The target is a rhodanese domain-containing protein from Cytophagales, possibly a single domain of it. The modelled site lay on a helix near its N-terminus, the loop after that helix, and a second loop nearby.

Target sequence: MELKEINTNTLRQWLDFGKNVNVLDIRSTHEREEWHIPGSIHVDAYDELKKNNPNALEAINFDKSIPVVTVCAGGKTSMIAAQLLHDSGYDSYNLQGG

Starting antibody Fv: VH: QVQLKQSDAELVKPGASVKISCKASGYTFTTYGIHWVKQKPEQGLDWIGYINPLNGKTKYNEKFKDKVTLTADKSSSTASMHLNSLTSEDSAVYFCKRLDMPDDYWGQGTTLTVSS VL: DILMTQSHKFMSTSVGDRVSITCKASQDIDNDLAWYQQKPGRSPKVLIYSASSRQTGVPDRFTGSGSGTDFTLTISNVQSEDLTDYFCQQLYTLPLTFGVGTKLELK

Co-folded model of the target and the binder:
């Protein structure tokens, strides 16, 4: 399947109106501390994802029946994360624009 | 492929109760909330409420909170709407739907007729 | 509760025309607005989500515009199959209220 994306309005609606989804925040610890999506899960993997480390998200062990939305500041590195998760069998989405 | 199949039309007497069911197939039932909508002839659509099938959490439109109870059965992948103390004002077509834009999945509708 | 107002319950048009159906929210809902088409005896079908994003398989003669409180569904080159009911719904906050609908009919 092609890599999927959603916009911020869609993600908010999913979170607010009864959809079960895992939101994976790959931003730095500093960025997470400034603000974050409530309920999101943080893995500081930005640098490893930029290096294309295939094991950058090896610690992730979500229920594969639940979609995963990857988030970063600009949406590019989180797209790499979404692709890695897709390749591992997750129903993954990149959040457009972070 | 995703399908929401609703129970057959009902003809009931005032004062009775009824259960309208919505059986999901083609996806993981517990991932997506099930929403319910009422449509009366020549009137608009009213959002009734939703249930999260994973944890059983519900939200109701205040307009329906004393009329409606929503349930979900994981083992049968079925959401149900229970309507109590029926009056002619409850006669309508009732839809279940999976609300997860951009995806748009509706049941076929269940016609409820409350007649004395 | 957010009131969604479709000011015209009925609108008359002709095949080939351009028509605009309006929906006004009683408060700012950003772009959390969907447009639905419903044919008699059928379930509603989403045409537009997020105010302006066209759903897969919907003809490009359907366009959505607006944000905040004022929203428009425009149908260019109206076809006979378009002569049916259209509803807006806000997806901003519970309860998820609908407009009363606009029936598009032959002039």
């Amino acid at each position: 399947m092609e890599l999927k994306e959603i916009n911020t309005n869609t993600l908010r609606q999913w979170l607010d109106f009864g959809k079960n989804v895992n939101v994976l925040d790959i931003r730095s610890t500093h960025e997470r501390e400034e603000w974050h999506i409530p309920g999101s899960i943080h893995v500081d993997a930005y640098d490893e994802l930029k290096k294309n480390n295939p094991n950058a998200l090896e610690a992730i062990n979500f229920d594969k029946s639940i979609p995963v939305v990857t988030v970063c500041a600009g949406g590019k590195t989180s797209m790499i994360a979404a692709q890695l998760l897709h390749d591992s069998g997750y129903d993954s989405y990149n959040l457009q624009g972070g | 492929q995703v399908q929401l199949k609703q129970s057959d039309a009902e003809l009931v007497k005032p004062g009775a109760s009824v259960k309208i069911s919505c059986k999901a197939s083609g996806y993981t039932f517990t991932t997506y909330g099930i929403h319910w909508v009422k449509q009366k002839p020549e009137q608009g659509l009213d959002w009734i409420g939703y249930i999260n099938p994973l944890n059983g959490k519900t939200k109701y439109n205040e307009k329906f909170k004393d009329k409606v109870t929503l349930t979900a059965d994981k083992s049968s992948s079925t959401a149900s709407m229970h309507l109590n103390s029926l009056t002619s004002e409850d006669s309508a077509v009732y839809f279940c739907k999976r609300l997860d834009m951009p995806d748009d999945y509706w049941g076929q509708g269940t016609t409820l007729t409350v007649s004395s | 509760d957010i009131l969604m107002t479709q000011s015209h319950k009925f609108m008359s048009t002709s095949v080939g025309d351009r028509v605009s159906i309006t929906c006004k929210a009683s408060q700012d809902i950003d772009n959390d607005l969907a447009w639905y088409q419903q044919k008699p005896g059928r379930s509603p079908k989403v045409l537009i989500y997020s105010a302006s994003s066209r759903q897969t398989g919907v003809p490009d003669r359907f366009t959505g515009s607006g944000s905040g409180t004022d929203f428009t569904l425009t149908i260019s080159n109206v076809q006979s199959e378009d002569l049916t009911d259209y509803f807006c719904q806000q997806l901003y906050t519970l309860p998820l209220t609908f407009g009363v609908g606009t029936k598009l009919e032959l002039k």

Numbering runs sequentially along each chain, without an antibody scheme. All structures and binding changes here were computed, and none was observed experimentally.

The starting antibody served as the first template, and the first change was heavy-chain T31I, in CDR-H1. The model could not place that antibody reliably, so the threonine had no assignable contacts. The change was predicted to strengthen binding greatly and became the template. I31 lay against target K19 and P67, with a main-chain hydrogen bond to N20. Its hydrocarbon probably suited the proline ring and the aliphatic stem of the lysine.

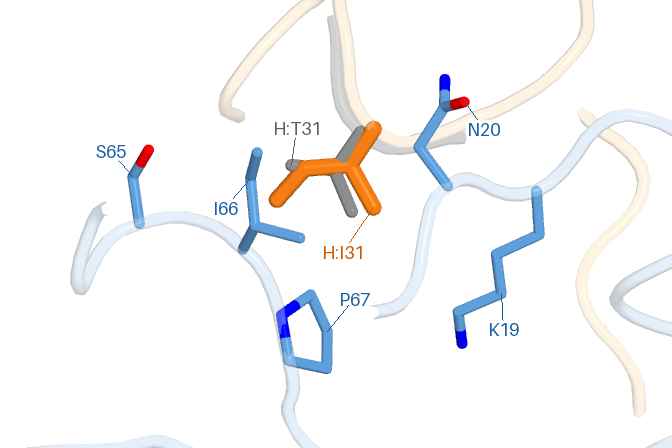
Heavy-chain T31I near target K19, N20 and P67, with the old side chain gray, the new one orange and target residues blue. These views use one predicted model apiece and draw its polar contacts as dashes; the text counts only contacts that most of the models share.

In heavy-chain Y32A+M101N, the tyrosine had rested on target K19 and the methionine had only grazed W14. The variant was predicted to be harmful and was dropped. N101 hydrogen-bonded to target Q13 and W14, but A32 made little contact, heavy-chain I31 lost its packing, and heavy-chain R98 came close to the like-charged K19. Poorer surroundings for that lysine may have outweighed the new bonds.

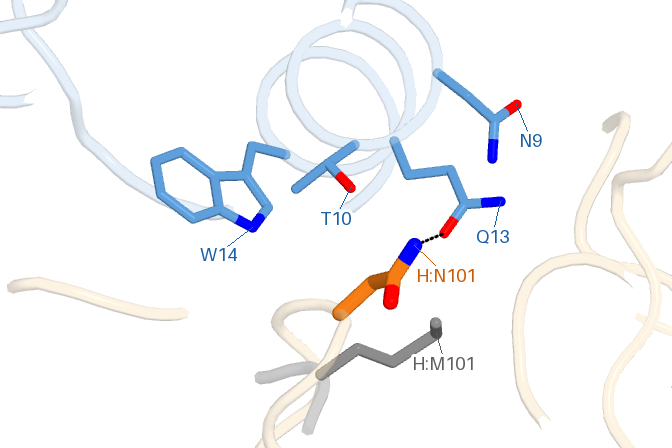
Heavy-chain M101N with target Q13 and W14.

Heavy-chain G33M+L99F replaced a glycine that bonded main chain to main chain with target G18, and a CDR-H3 leucine that touched F17. It was superior by the score and became the template. M33 kept the bond and covered target F17, G18 and K19, while F99 reached Q13, F17 and G18. Together the larger side chains probably filled space around this loop, where the target's glycine allows a close approach.

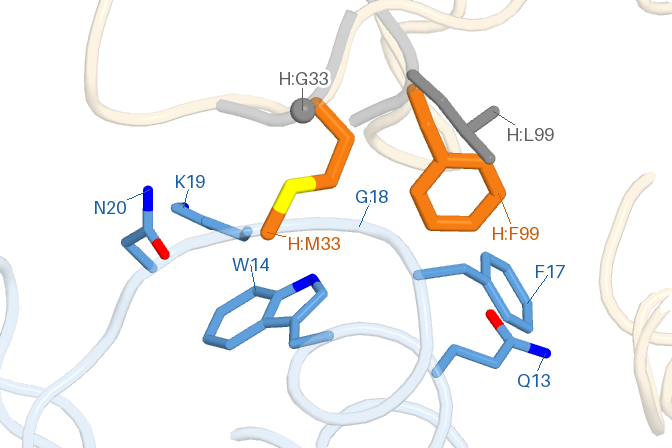
Heavy-chain G33M+L99F around target F17, G18 and K19.

Next came heavy-chain M33L + light-chain L91Y. The methionine had covered target F17 through K19, and the leucine had touched F17 and bonded through its backbone to R12. The pair was predicted to be harmless, with no gain, and the template stayed. L33 reproduced the methionine's contacts, suggesting that either aliphatic residue fitted. Y91 leaned on target Q13 and F17, while heavy-chain F99 lost Q13 and G18.

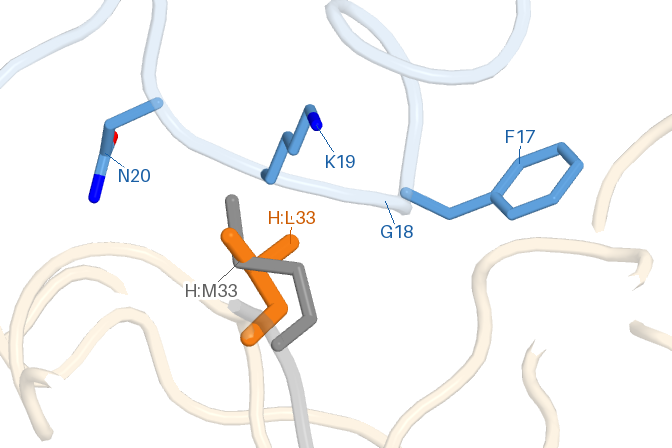
Heavy-chain M33L beside target F17, G18 and K19.

Heavy-chain Y50P + light-chain Y92P removed two tyrosines. The first had contacted target F17 and bonded to the D16 backbone, and the second had used its own backbone to bond to R12. Binding was predicted to weaken, so neither change was kept. P92 retained its bond, but P50 scarcely reached F17. Lost packing was a plausible cause, though either proline could also have strained the backbone.

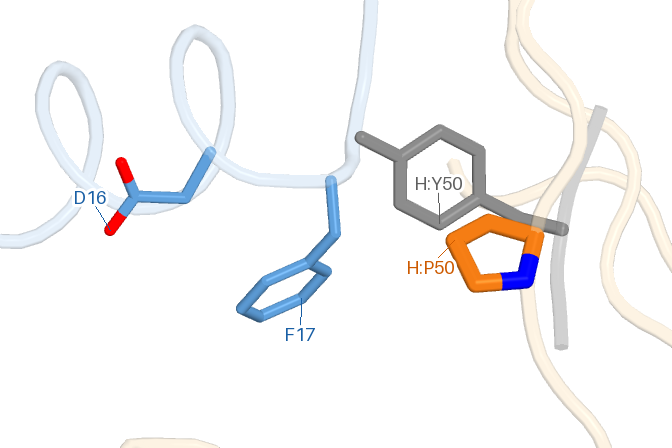
Heavy-chain Y50P with target D16 and F17.

Heavy-chain Y50H+N52V changed that same CDR-H2 tyrosine along with an asparagine hydrogen-bonded to target N20. This variant was far inferior by the score and was discarded. H50 only brushed target D16 and F17, V52 found no stable partner, and heavy-chain T30 also lost its bond to N20. The hold on the loop apparently loosened at both ends, and the two changes could not be separated.

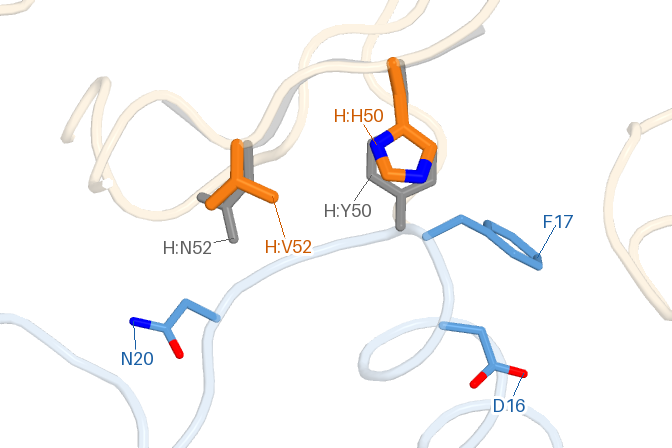
Heavy-chain Y50H+N52V near target D16, F17 and N20.

Light-chain D32Q+L91N altered an aspartate that formed a salt bridge with target R12 and a hydrogen bond with Q13, plus the leucine beside F17. Predicted binding was essentially unchanged, and the template stood. Both amides bonded to target Q13, Q32 lay against N9, and N91 still touched F17. Neutral polar contacts seemed able to substitute for the salt bridge.

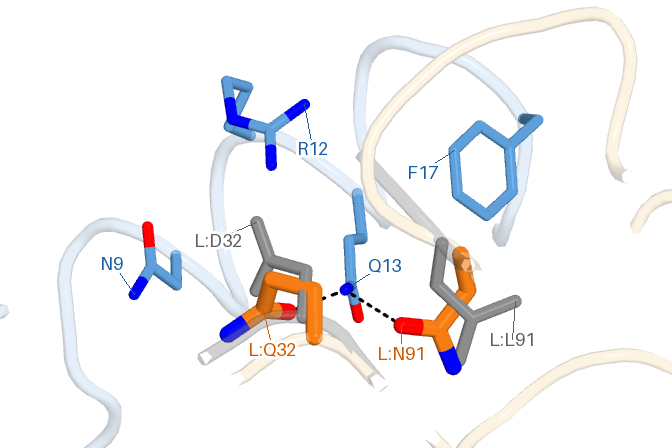
Light-chain D32Q+L91N with target N9, R12, Q13 and F17.

Heavy-chain I31W + light-chain D32N replaced the isoleucine on target K19 and P67 and the aspartate paired with R12. The combination was predicted to be harmful and was set aside. W31 reached target S65, P67 and D91 but left K19, which also lost its salt bridge to heavy-chain D100. Light-chain N32 hydrogen-bonded to target R12 and Q13. The bulky indole may have disturbed the arrangement around the lysine.

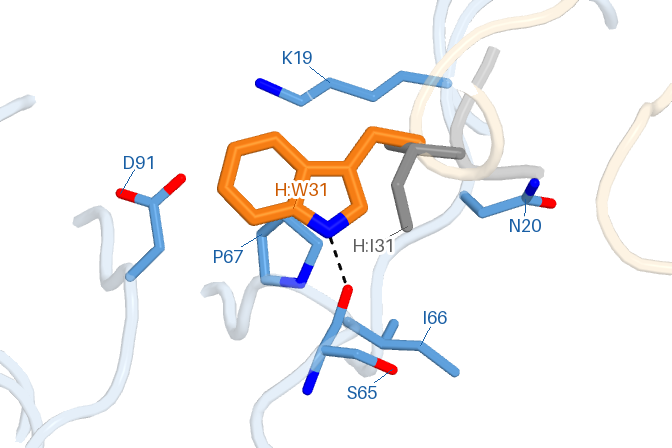
Heavy-chain I31W among target K19, S65, P67 and D91.

In heavy-chain M33A+F99N, both original side chains had lain over target F17 and G18. The variant was predicted to weaken binding severely and was not carried forward. No reliable pose remained from which to read contacts, but the loss was consistent with this pair forming the hydrophobic core of the interface.

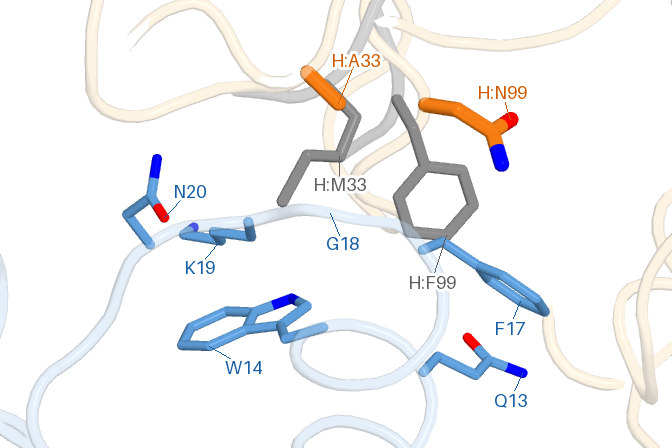
Heavy-chain M33A+F99N with target F17, G18 and K19.

Light-chain D30G removed a side chain hydrogen-bonded to target N9. The score hardly moved, leaving the template as it was. The glycine made no lasting contact, but light-chain D32 picked up a bond to N9, perhaps compensating.

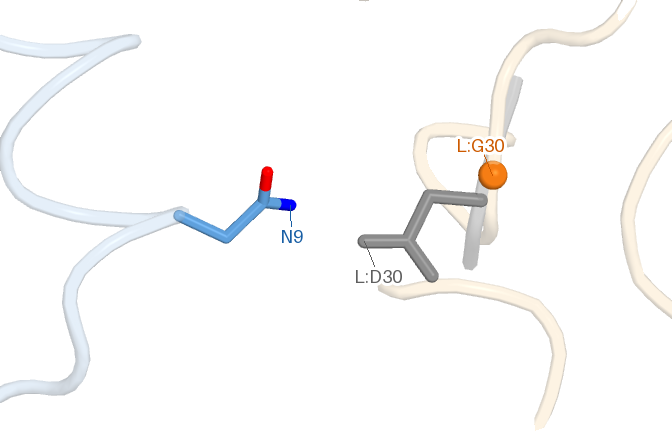
Light-chain D30G near target N9.

Heavy-chain T30I + light-chain Y92D changed two residues that had bonded through their backbones, to target N20 and R12 respectively. This was predicted to be helpful and became the template. Both bonds survived, and I30 added packing against target I66. That hydrophobic contact was a likely source of the gain, although an acid near R12 might also have contributed.

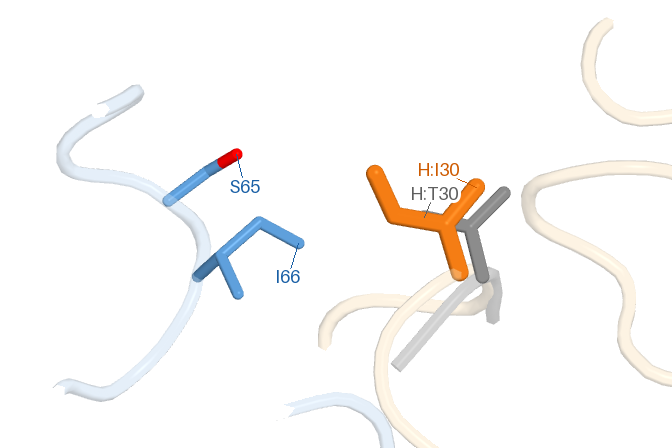
Heavy-chain T30I beside target S65 and I66.

Light-chain D32N+D92Y removed two acids, the first bonded to target N9, Q13 and R12, the second holding R12 by its backbone. The variant was level with the template by the score and was not adopted. N32 hydrogen-bonded to target R12 and Q13, and Y92 kept the backbone bond. Neither charge appeared essential, which also pointed to the tryptophan as the problem in heavy-chain I31W + light-chain D32N.

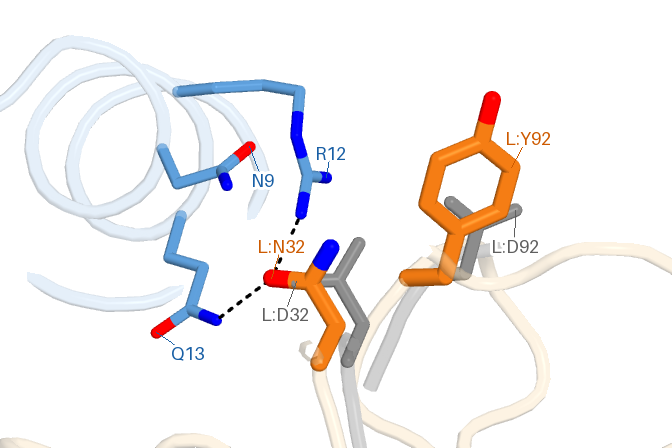
Light-chain D32N+D92Y with target N9, R12 and Q13.

Heavy-chain I30M exchanged the isoleucine lying against target I66. It was predicted to be harmless but no better, so isoleucine stayed. Methionine kept both that packing and the backbone bond to target N20, suggesting that hydrophobicity mattered more than exact shape.

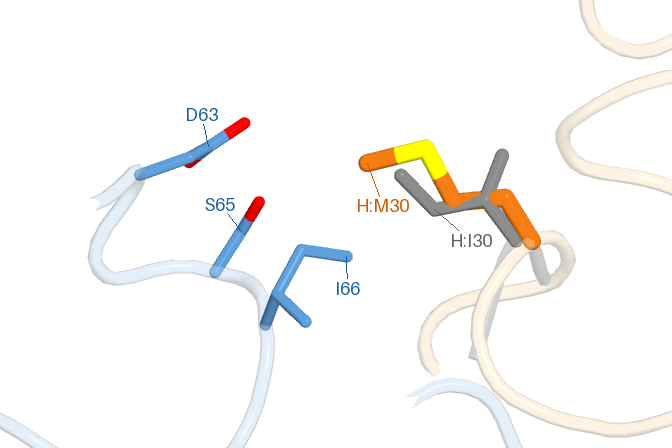
Heavy-chain I30M near target D63, S65 and I66.

Heavy-chain Y50F deleted the hydroxyl bonded to the target D16 backbone, from a ring that touched F17. Predicted binding stayed about the same, and tyrosine was retained. F50 still met F17, so the hydrogen bond looked dispensable as long as that ring contact remained.

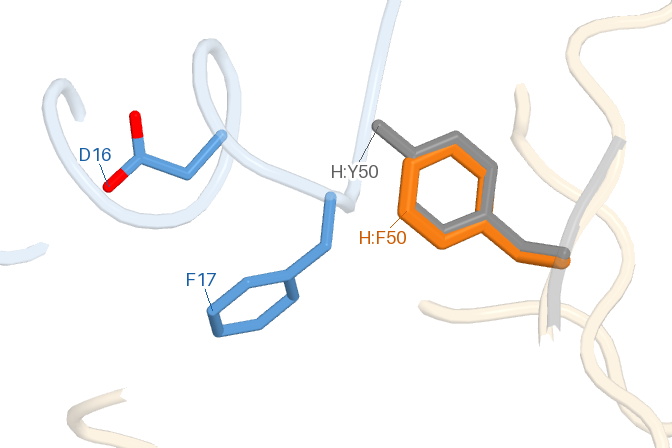
Heavy-chain Y50F with target D16 and F17.

Heavy-chain Y50F + light-chain D92Y combined that change with reversion of the aspartate whose backbone bonded to target R12. This too was predicted to be neutral, and the template held. F50 stayed on target F17 and Y92 kept the bond. Since undoing Y92D cost nothing evident, heavy-chain T30I probably accounted for the earlier gain.

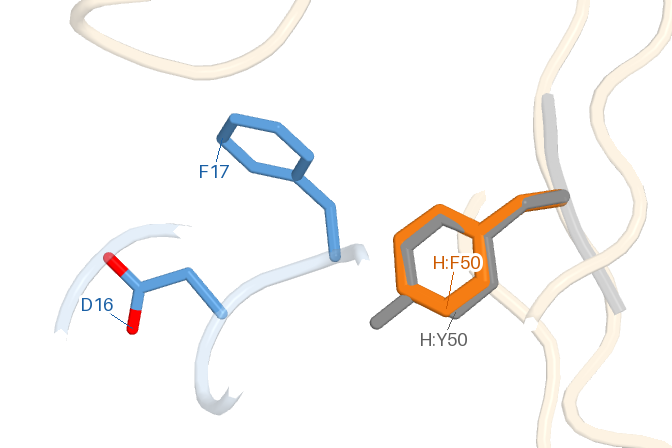
Heavy-chain Y50F beside target D16 and F17.

The best design carried heavy-chain T30I+T31I+G33M+L99F and light-chain Y92D. It was far superior to the start by the score, with a moderately confident predicted interface.

Final antibody Fv: VH: QVQLKQSDAELVKPGASVKISCKASGYTFIIYMIHWVKQKPEQGLDWIGYINPLNGKTKYNEKFKDKVTLTADKSSSTASMHLNSLTSEDSAVYFCKRFDMPDDYWGQGTTLTVSS VL: DILMTQSHKFMSTSVGDRVSITCKASQDIDNDLAWYQQKPGRSPKVLIYSASSRQTGVPDRFTGSGSGTDFTLTISNVQSEDLTDYFCQQLDTLPLTFGVGTKLELK

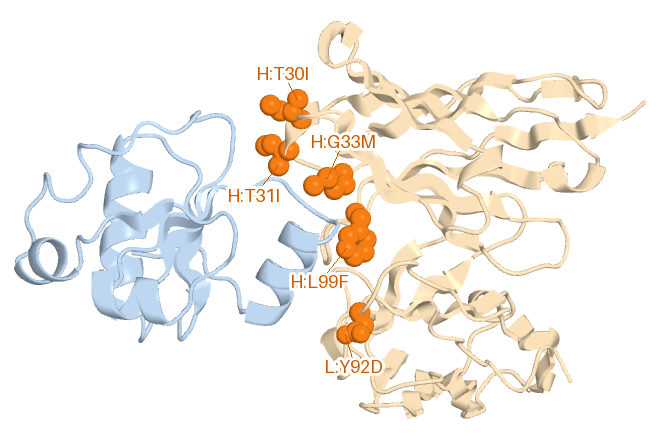
The final complex, with the target pale blue, the antibody pale orange and side chains that differ from the start as orange spheres.

The predictions favored hydrophobic cover over the target's F17 to N20 loop and the neighboring I66 and P67. On the heavy chain, that meant isoleucine or methionine at 30, isoleucine at 31, methionine or leucine at 33, tyrosine or phenylalanine at 50, and phenylalanine at 99. Heavy-chain Y32 and D100 attended target K19, and N52 bonded to N20. The light chain, facing the target helix at N9, R12 and Q13, was more permissive, accepting an acid or amide at 32 and varied side chains at 91 and 92.

The changes to avoid, all tested only in pairs, were shrinking heavy-chain 33 and 99 together, stripping heavy-chain Y32, putting tryptophan at heavy-chain 31, and giving up the F17 packing at heavy-chain 50 or the N20 bond at 52.